How does a binder grip a surface where exposed tryptophan and leucine side chains sit among charged residues and a serine-rich loop? Oily groups gain from being covered, while polar groups that lose their water need new partners. That is the problem posed by this site on an S24 family peptidase from Litorimonas.

The target sequence is: MLSAIKVEGDSMSPTLCNGDYIVIIKPRSIRAGLIFVINHPRLGCIVKRLETIGESELWFKGDNPISTSSLKIGPVQQEMLRGRAILAITPKGIKRL

The binder is a nanobody that starts as: QVQLVESGGSLVQPGGSLRLSCAASGRTSSIPEQGWFRQAPGKEREFVAAIDDEKPDPNYADSAKGRFTLSRDNTKNTVYLQMNSLKPDDTAVYYCAALAPLKGGSGNVQRIYWGQGTQVTVSS

A model of the two together, with the target as the first chain:
């Protein structure tokens, strides 16, 4: 099943810009470097890149150098993952993520 | 691979100051991100502050802004948490954390490392 979500904010800039849309799929493959949409209990619905896979938790970071650090986002459990972003729909066209 | 040792935890009066340190050892390469968490009795471990090589300024939890300052030694082996205007609510075990590459790996896999903690008690 495919879903589309609007990107809000600049934490994934330049990879994803405010106002872009992303297509997400079920998060079956969990690998460092992939981009996920997260239902975060404190931060709400956020989109970040998977940086580090721990023993029982995941650590994420935004692509924008000025975005929130991985430690501040905090540990993410797999059940918090809403989907994996695979495509971005931008004013310039569609790009693969 | 990376070993983190906290020190500086103590009993202090409300309004007092305390400086925590976290010494990292094991790998000779830089540690991209280090920081502090804390855990009060009966509560979950919560973020306090972090410093990241790729960012211009440390990140702070809202409860720490304006009172705590995170800094790093020029040698980059030790981070410090300067805690001012301490309150009873700051009483907790403070844990150092680091996100760092695995020793001997192919270079792209990182791991979270934790120290054993240092007790800070703010009480009359």
């Amino acid at each position: 099943m495919l879903s589309a979500i609007k990107v809000e904010g600049d934490s994934m800039s330049p990879t994803l810009c405010n106002g872009d849309y992303i297509v997400i799929i079920k998060p079956r493959s969990i690998r460092a470097g992939l981009i996920f949409v997260i239902n975060h209990p404190r931060l709400g619905c956020i989109v970040k890149r998977l940086e580090t896979i721990g023993e029982s938790e995941l650590w994420f970071k935004g692509d924008n150098p000025i975005s929130t650090s991985s430690l501040k986002i905090g540990p993410v459990q797999q059940e918090m993952l809403r989907g994996r972003a695979i495509l971005a729909i931008t004013p310039k066209g569609i790009k693969r993520l | 691979q990376v070993q983190l040792v906290e020190s500086g935890g103590s009993l202090v009066q409300p309004g007092g100051s305390l400086r925590l340190s976290c010494a990292a050892s094991g790998r000779t390469s830089s540690i991209p991100e280090q920081g502090w968490f804390r855990q009060a009795p009966g509560k979950e471990r919560e973020f306090v502050a972090a410093i990241d090589d790729e960012k211009p300024d440390p990140n702070y939890a809202d409860s720490a802004k304006g009172r705590f300052t995170l800094s790093r030694d020029n040698t980059k082996n030790t981070v410090y948490l300067q805690m001012n205007s301490l309150k009873p609510d700051d009483t907790a075990v403070y844990y150092c954390a680091a996100l760092a590459p695995l020793k001997g790996g192919s270079g792209n896999v990182q791991r979270i490392y934790w120290g054993q903690g240092t007790q800070v008690t703010v009480s009359s």

Residues are numbered sequentially along each chain, not by an antibody scheme. Nothing here is measured in an experiment: structures and binding effects alike are computational predictions. Each candidate is made from, and compared with, the best design so far, called the working design.

What does V109I do in the binder's CDR3, where the valine has no steady contact with the target? Predicted binding stays about the same, so the valine remains. Isoleucine finds no lasting partner either, and its extra carbon probably has nothing to cover.

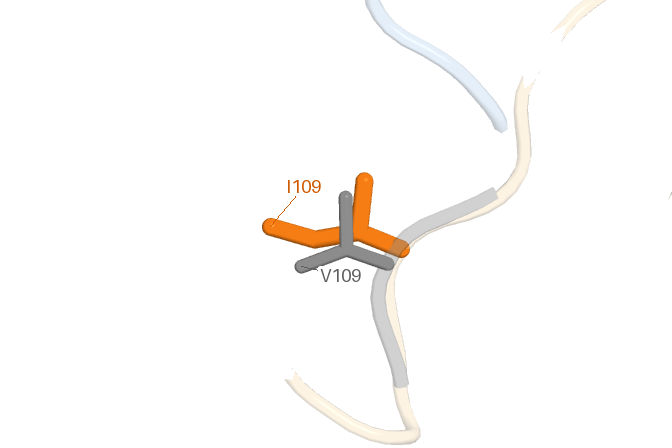
V109I is shown with the old side chain gray and the new one orange; target residues, blue in close-ups, are too distant to appear here. In every panel, a dashed line is a polar contact in that particular model; the text goes by what most predictions agree on, which may be fewer bonds.

In CDR2, D52 forms a salt bridge with target K61, so what follows from D52S? The mutation is expected to hurt and is dropped. No reliable bound arrangement emerges. A plausible reading is that the small serine gives up a polar contact and supplies nothing in its place.

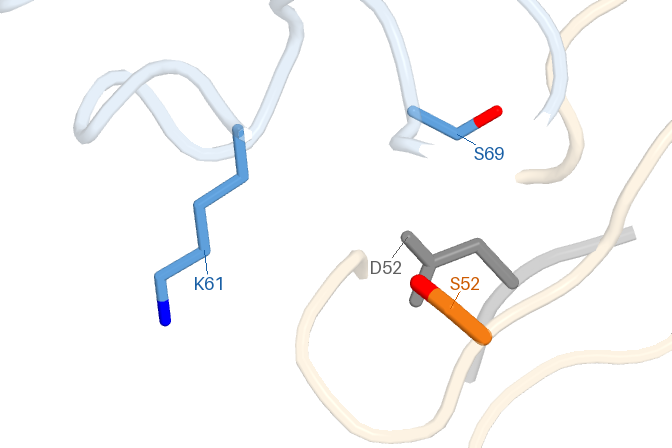
D52S is shown with target K61 and S69.

Nearby in CDR2, E54 only grazes target K61 and P65. How does E54T fare? It is expected to make little difference and is not kept. Threonine has no persistent contact, suggesting that this position contributes little in the present pose.

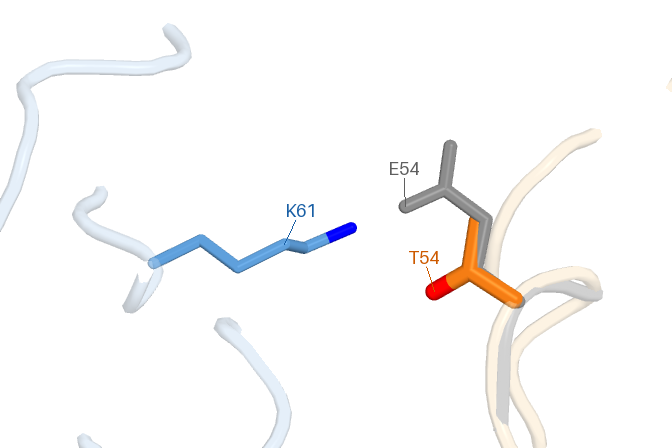
E54T appears beside target K61.

What happens with I112N, at a CDR3 isoleucine that rests against target W59? This candidate is expected to be a weaker binder, and I112 stays. Its pose is uncertain, but a polar amide is probably a poor substitute for a hydrocarbon against the tryptophan ring.

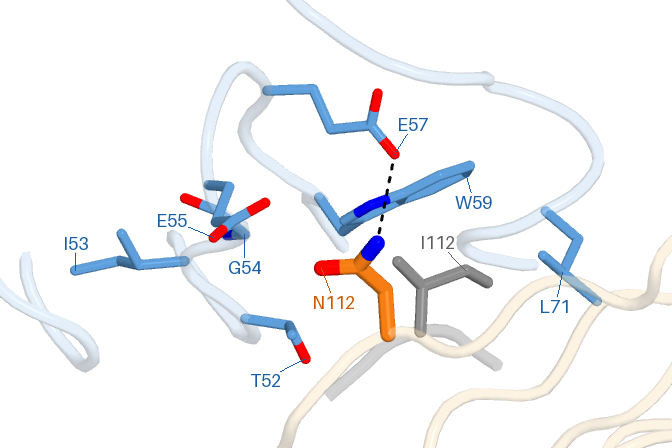
I112N is shown among target residues including T52, W59 and L71.

Does E54Q alter the picture, given the CDR2 glutamate's faint contact with target K61 and P65? Expected binding is essentially unchanged, and the working design stands. Glutamine brushes target P65, while binder E33 gains a salt bridge to target K61 without evident net benefit. The charge at binder position 54 again seems dispensable in this setting.

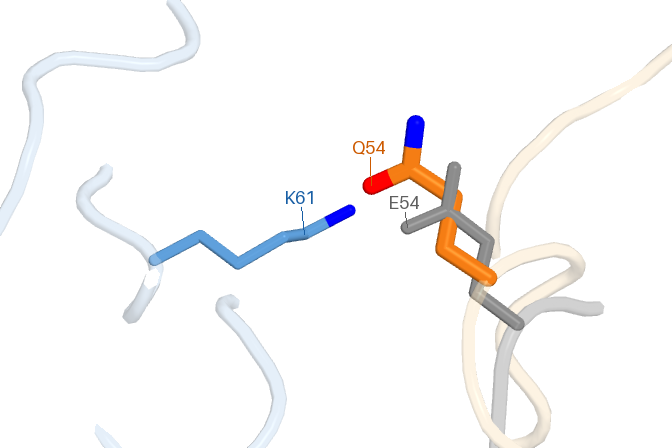
E54Q appears beside target K61.

In CDR1, E33 hydrogen-bonds to target S69 and to the backbone of S70 and L71, and also lies against those last two residues. What comes of E33Q? It is expected to hurt and is set aside, with no dependable pose to inspect. Glutamine is similar in size but neutral, which suggests that the carboxylate matters. Target S70 and L71 begin a helix, where exposed backbone NH groups often favor a negative charge.

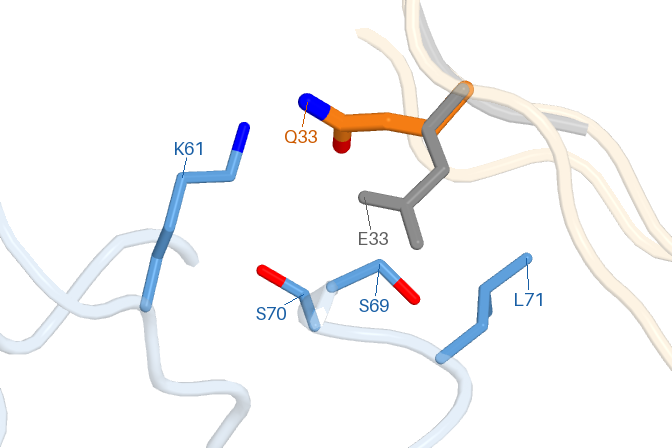
E33Q is laid onto the earlier pose, with target K61, S69, S70 and L71.

And E33I, which puts a branched hydrocarbon in place of the same glutamate on target S69, S70 and L71? A weaker binder is expected, so glutamate remains. The candidate cannot be placed with confidence. Isoleucine might suit a neighboring leucine, but its side chain makes no hydrogen bonds, and that is the likely cost.

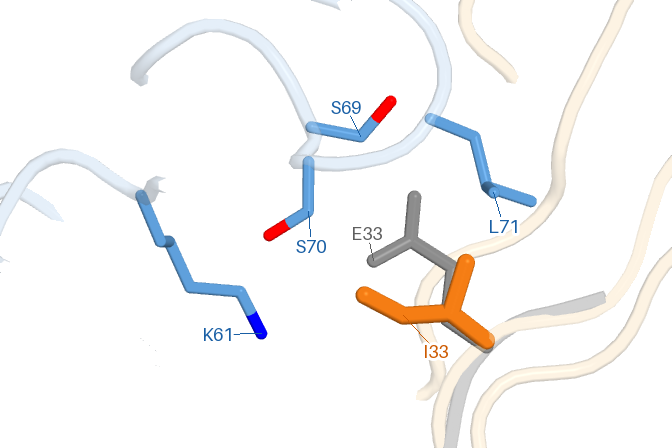
E33I is overlaid on the earlier pose beside target K61, S69, S70 and L71.

L99 in CDR3 nestles against target T52, W59 and L71. Where does L99G lead? The mutation is expected to weaken binding and is discarded. No convincing complex is found. Removing the side chain probably leaves a gap over the hydrophobic patch, and glycine may also loosen the loop.

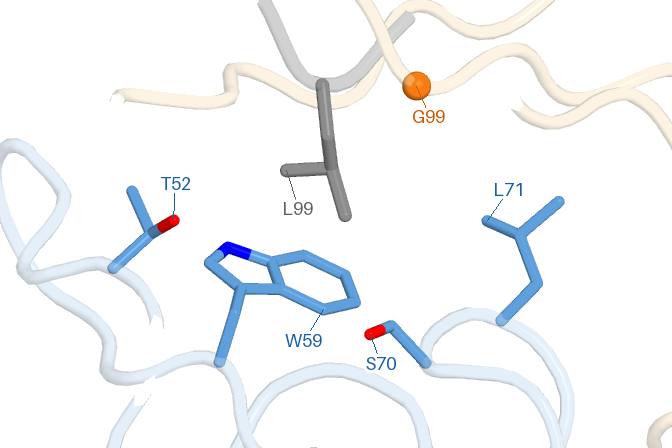
L99G is shown with target T52, W59, S70 and L71.

What about K55T in CDR2, where lysine hydrogen-bonds to the backbone of target P65 and S67 and lies along S67 and S69? This is expected to hurt, so K55 is retained. The resulting pose is unresolved, but threonine is probably too short to reach the carbonyl oxygens available to lysine's amine.

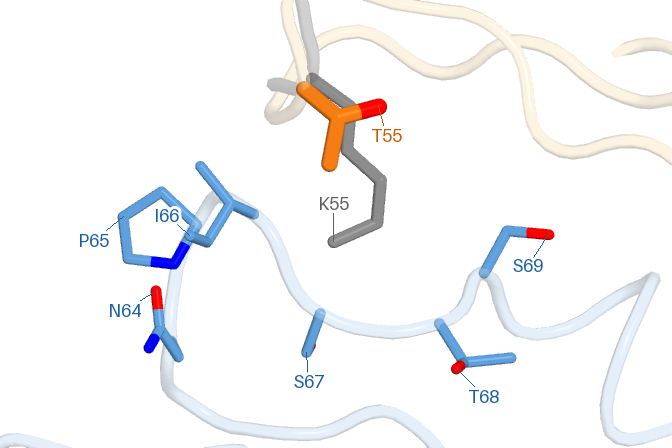
K55T is shown beside the target loop from N64 to S69.

P101 in CDR3 has no regular partner on the target. What is the effect of P101R? This candidate is expected to be a much stronger binder and becomes the working design. Arginine makes no steady contact either. Elsewhere, binder E54 gains a salt bridge to target K61 and binder A97 meets target L71, while binder L99 and Q110 lose their packing against target W59 and T52, respectively. Replacing proline may let the loop settle differently, though the contacts do not clearly explain so large a gain.

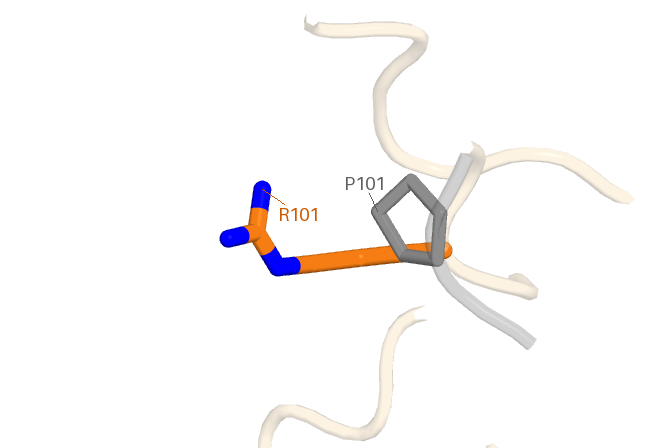
P101R is shown with no target residue near enough to draw.

With E54 in CDR2 now paired with target K61, how does E54D compare? It is expected to hurt, and E54 stays. Aspartate keeps the salt bridge, so the contacts alone do not account for the result. Its shorter reach may make the pairing less comfortable.

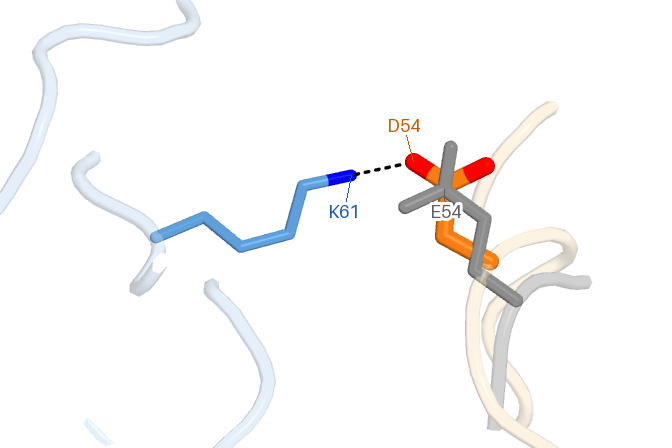
E54D appears beside target K61.

Binder E33 still hydrogen-bonds to and lies against target S69, S70 and L71, but now also sits near the like charge of target E51. What does E33L bring? A much weaker binder is expected, and the mutation is rejected. No trustworthy pose results. Taken with glutamine and isoleucine, leucine suggests that the carboxylate's hydrogen bonds outweigh any nearby repulsion.

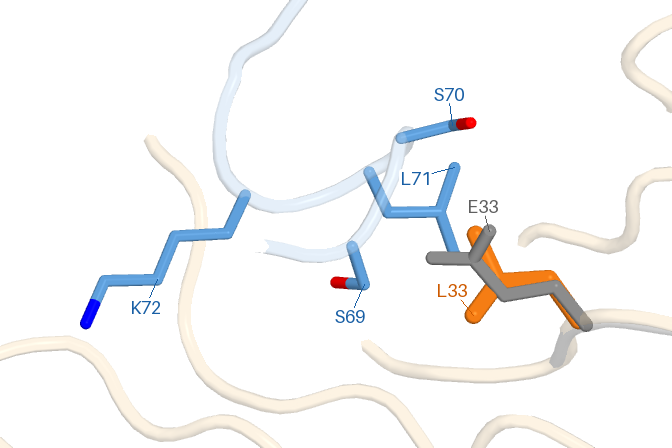
E33L is laid onto the earlier pose, with target S69, S70, L71 and K72.

Q110 in CDR3 hydrogen-bonds to target E51 and T52 and leans on E51. How does Q110P turn out? It is expected to help, and joins P101R in the working design. Proline still touches target E51 and bonds to T52 through its backbone. Binder D52, E54 and K55 gain packing against target S69, P65 and I66, respectively, although binder N59 loses its bond to the target S69 backbone and binder L99 leaves target T52. Proline may hold CDR3 in a shape that seats CDR2 more closely.

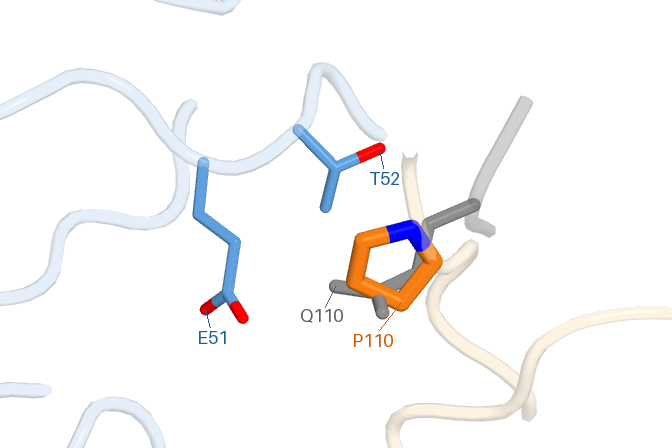
Q110P is shown with target E51 and T52.

What follows from I112R, at the CDR3 isoleucine that still covers target W59? The candidate is expected to be a weaker binder and is not adopted. Arginine reaches target W59, L71 and P75, but the pose shifts. Among other changes, binder E33 rearranges its polar contacts, binder F37 leaves target W59, and binder E54 approaches the like-charged target E51. As with asparagine, the likely lesson is that this spot prefers a compact nonpolar side chain.

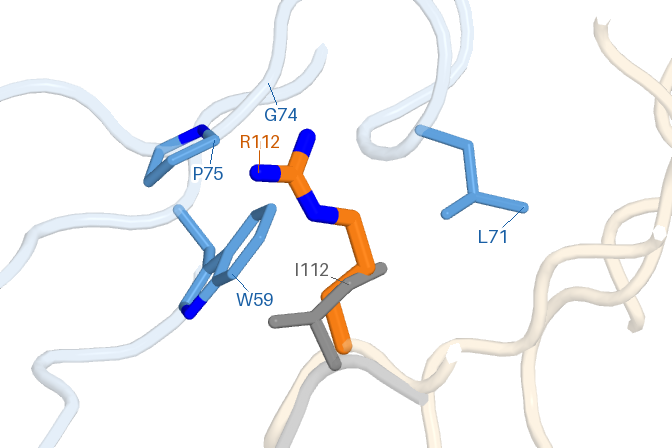
I112R is shown with target W59, L71, G74 and P75, the old binder laid onto the new pose.

In the working design, D52 of CDR2 now simply rests against target S69. What does reversing its charge with D52K do? Binding is expected to be stronger, and the mutation is carried forward. Lysine keeps that contact and hydrogen-bonds to the backbone of target P65 and S67. Binder N59 regains its bond to the target S69 backbone, and binder E33 trades a bond to target S69 for one to S70 while nearing E51. Binder E54 loses its salt bridge, and binder K55 its bond to target P65. Lysine probably succeeds by reaching loop carbonyls that serine is too short for and aspartate cannot donate to, though serine was tried in an earlier design.

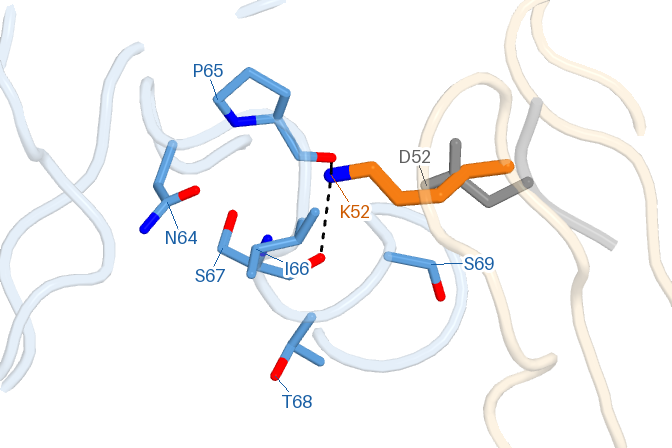
D52K is shown beside the target loop from N64 to S69.

N108 in CDR3 makes no sustained contact with the target. What results from N108I? It is expected to hurt, so asparagine stays. Isoleucine also lacks a steady partner, but binder F37 and L99 lose their hold on target W59 and L71, respectively. Binder L99 and R101 engage target E51 instead of binder E33 lying near it, and R101 approaches the like charge of target K61. The effect seems indirect, perhaps a loop rearrangement that uncovers part of the hydrophobic patch.

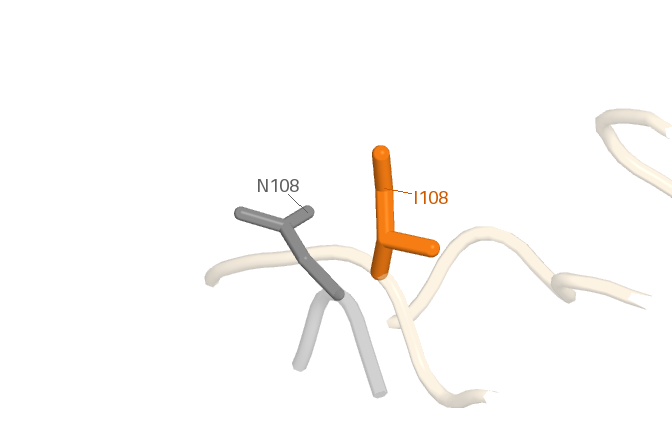
N108I is shown with no target residue close enough to draw.

The best design overall carries D52K/P101R/Q110P. It has a confidently modelled interface and is expected to be a much stronger binder than the start.

Its sequence is: QVQLVESGGSLVQPGGSLRLSCAASGRTSSIPEQGWFRQAPGKEREFVAAIKDEKPDPNYADSAKGRFTLSRDNTKNTVYLQMNSLKPDDTAVYYCAALARLKGGSGNVPRIYWGQGTQVTVSS

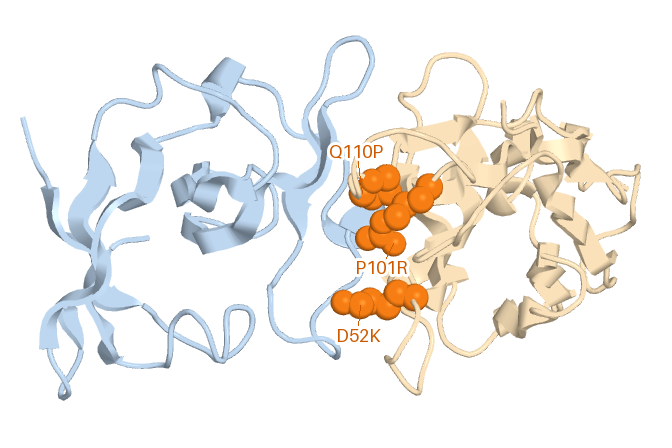
The final complex is shown with the target pale blue, the binder pale orange and the side chains of D52K/P101R/Q110P as orange spheres.

What, then, does this target want? The predictions favor a nonpolar cover for target W59 and L71. Binder F37, I112 and W114 meet the tryptophan, while F37, F47, A50, A97 and L99 surround the leucine, although only L99 and I112 were tested by mutation. Beside that patch, they favor glutamate at binder position 33 for the start of the target helix, and long lysines at 52 and 55 for the loop around target P65 and S67. Binder N59 and the backbone of Y60 add hydrogen bonds to target S69 and K72. In CDR3, arginine at 101 and proline at 110 are preferred, probably for their influence on loop shape.

The predictions disfavor neutral replacements for binder E33, polar or charged ones for I112, and shortening to serine at 52, threonine at 55 or glycine at 99. They also disfavor aspartate at 54 when that position pairs with target K61, and isoleucine at binder position 108, even though it has no steady contact with the target.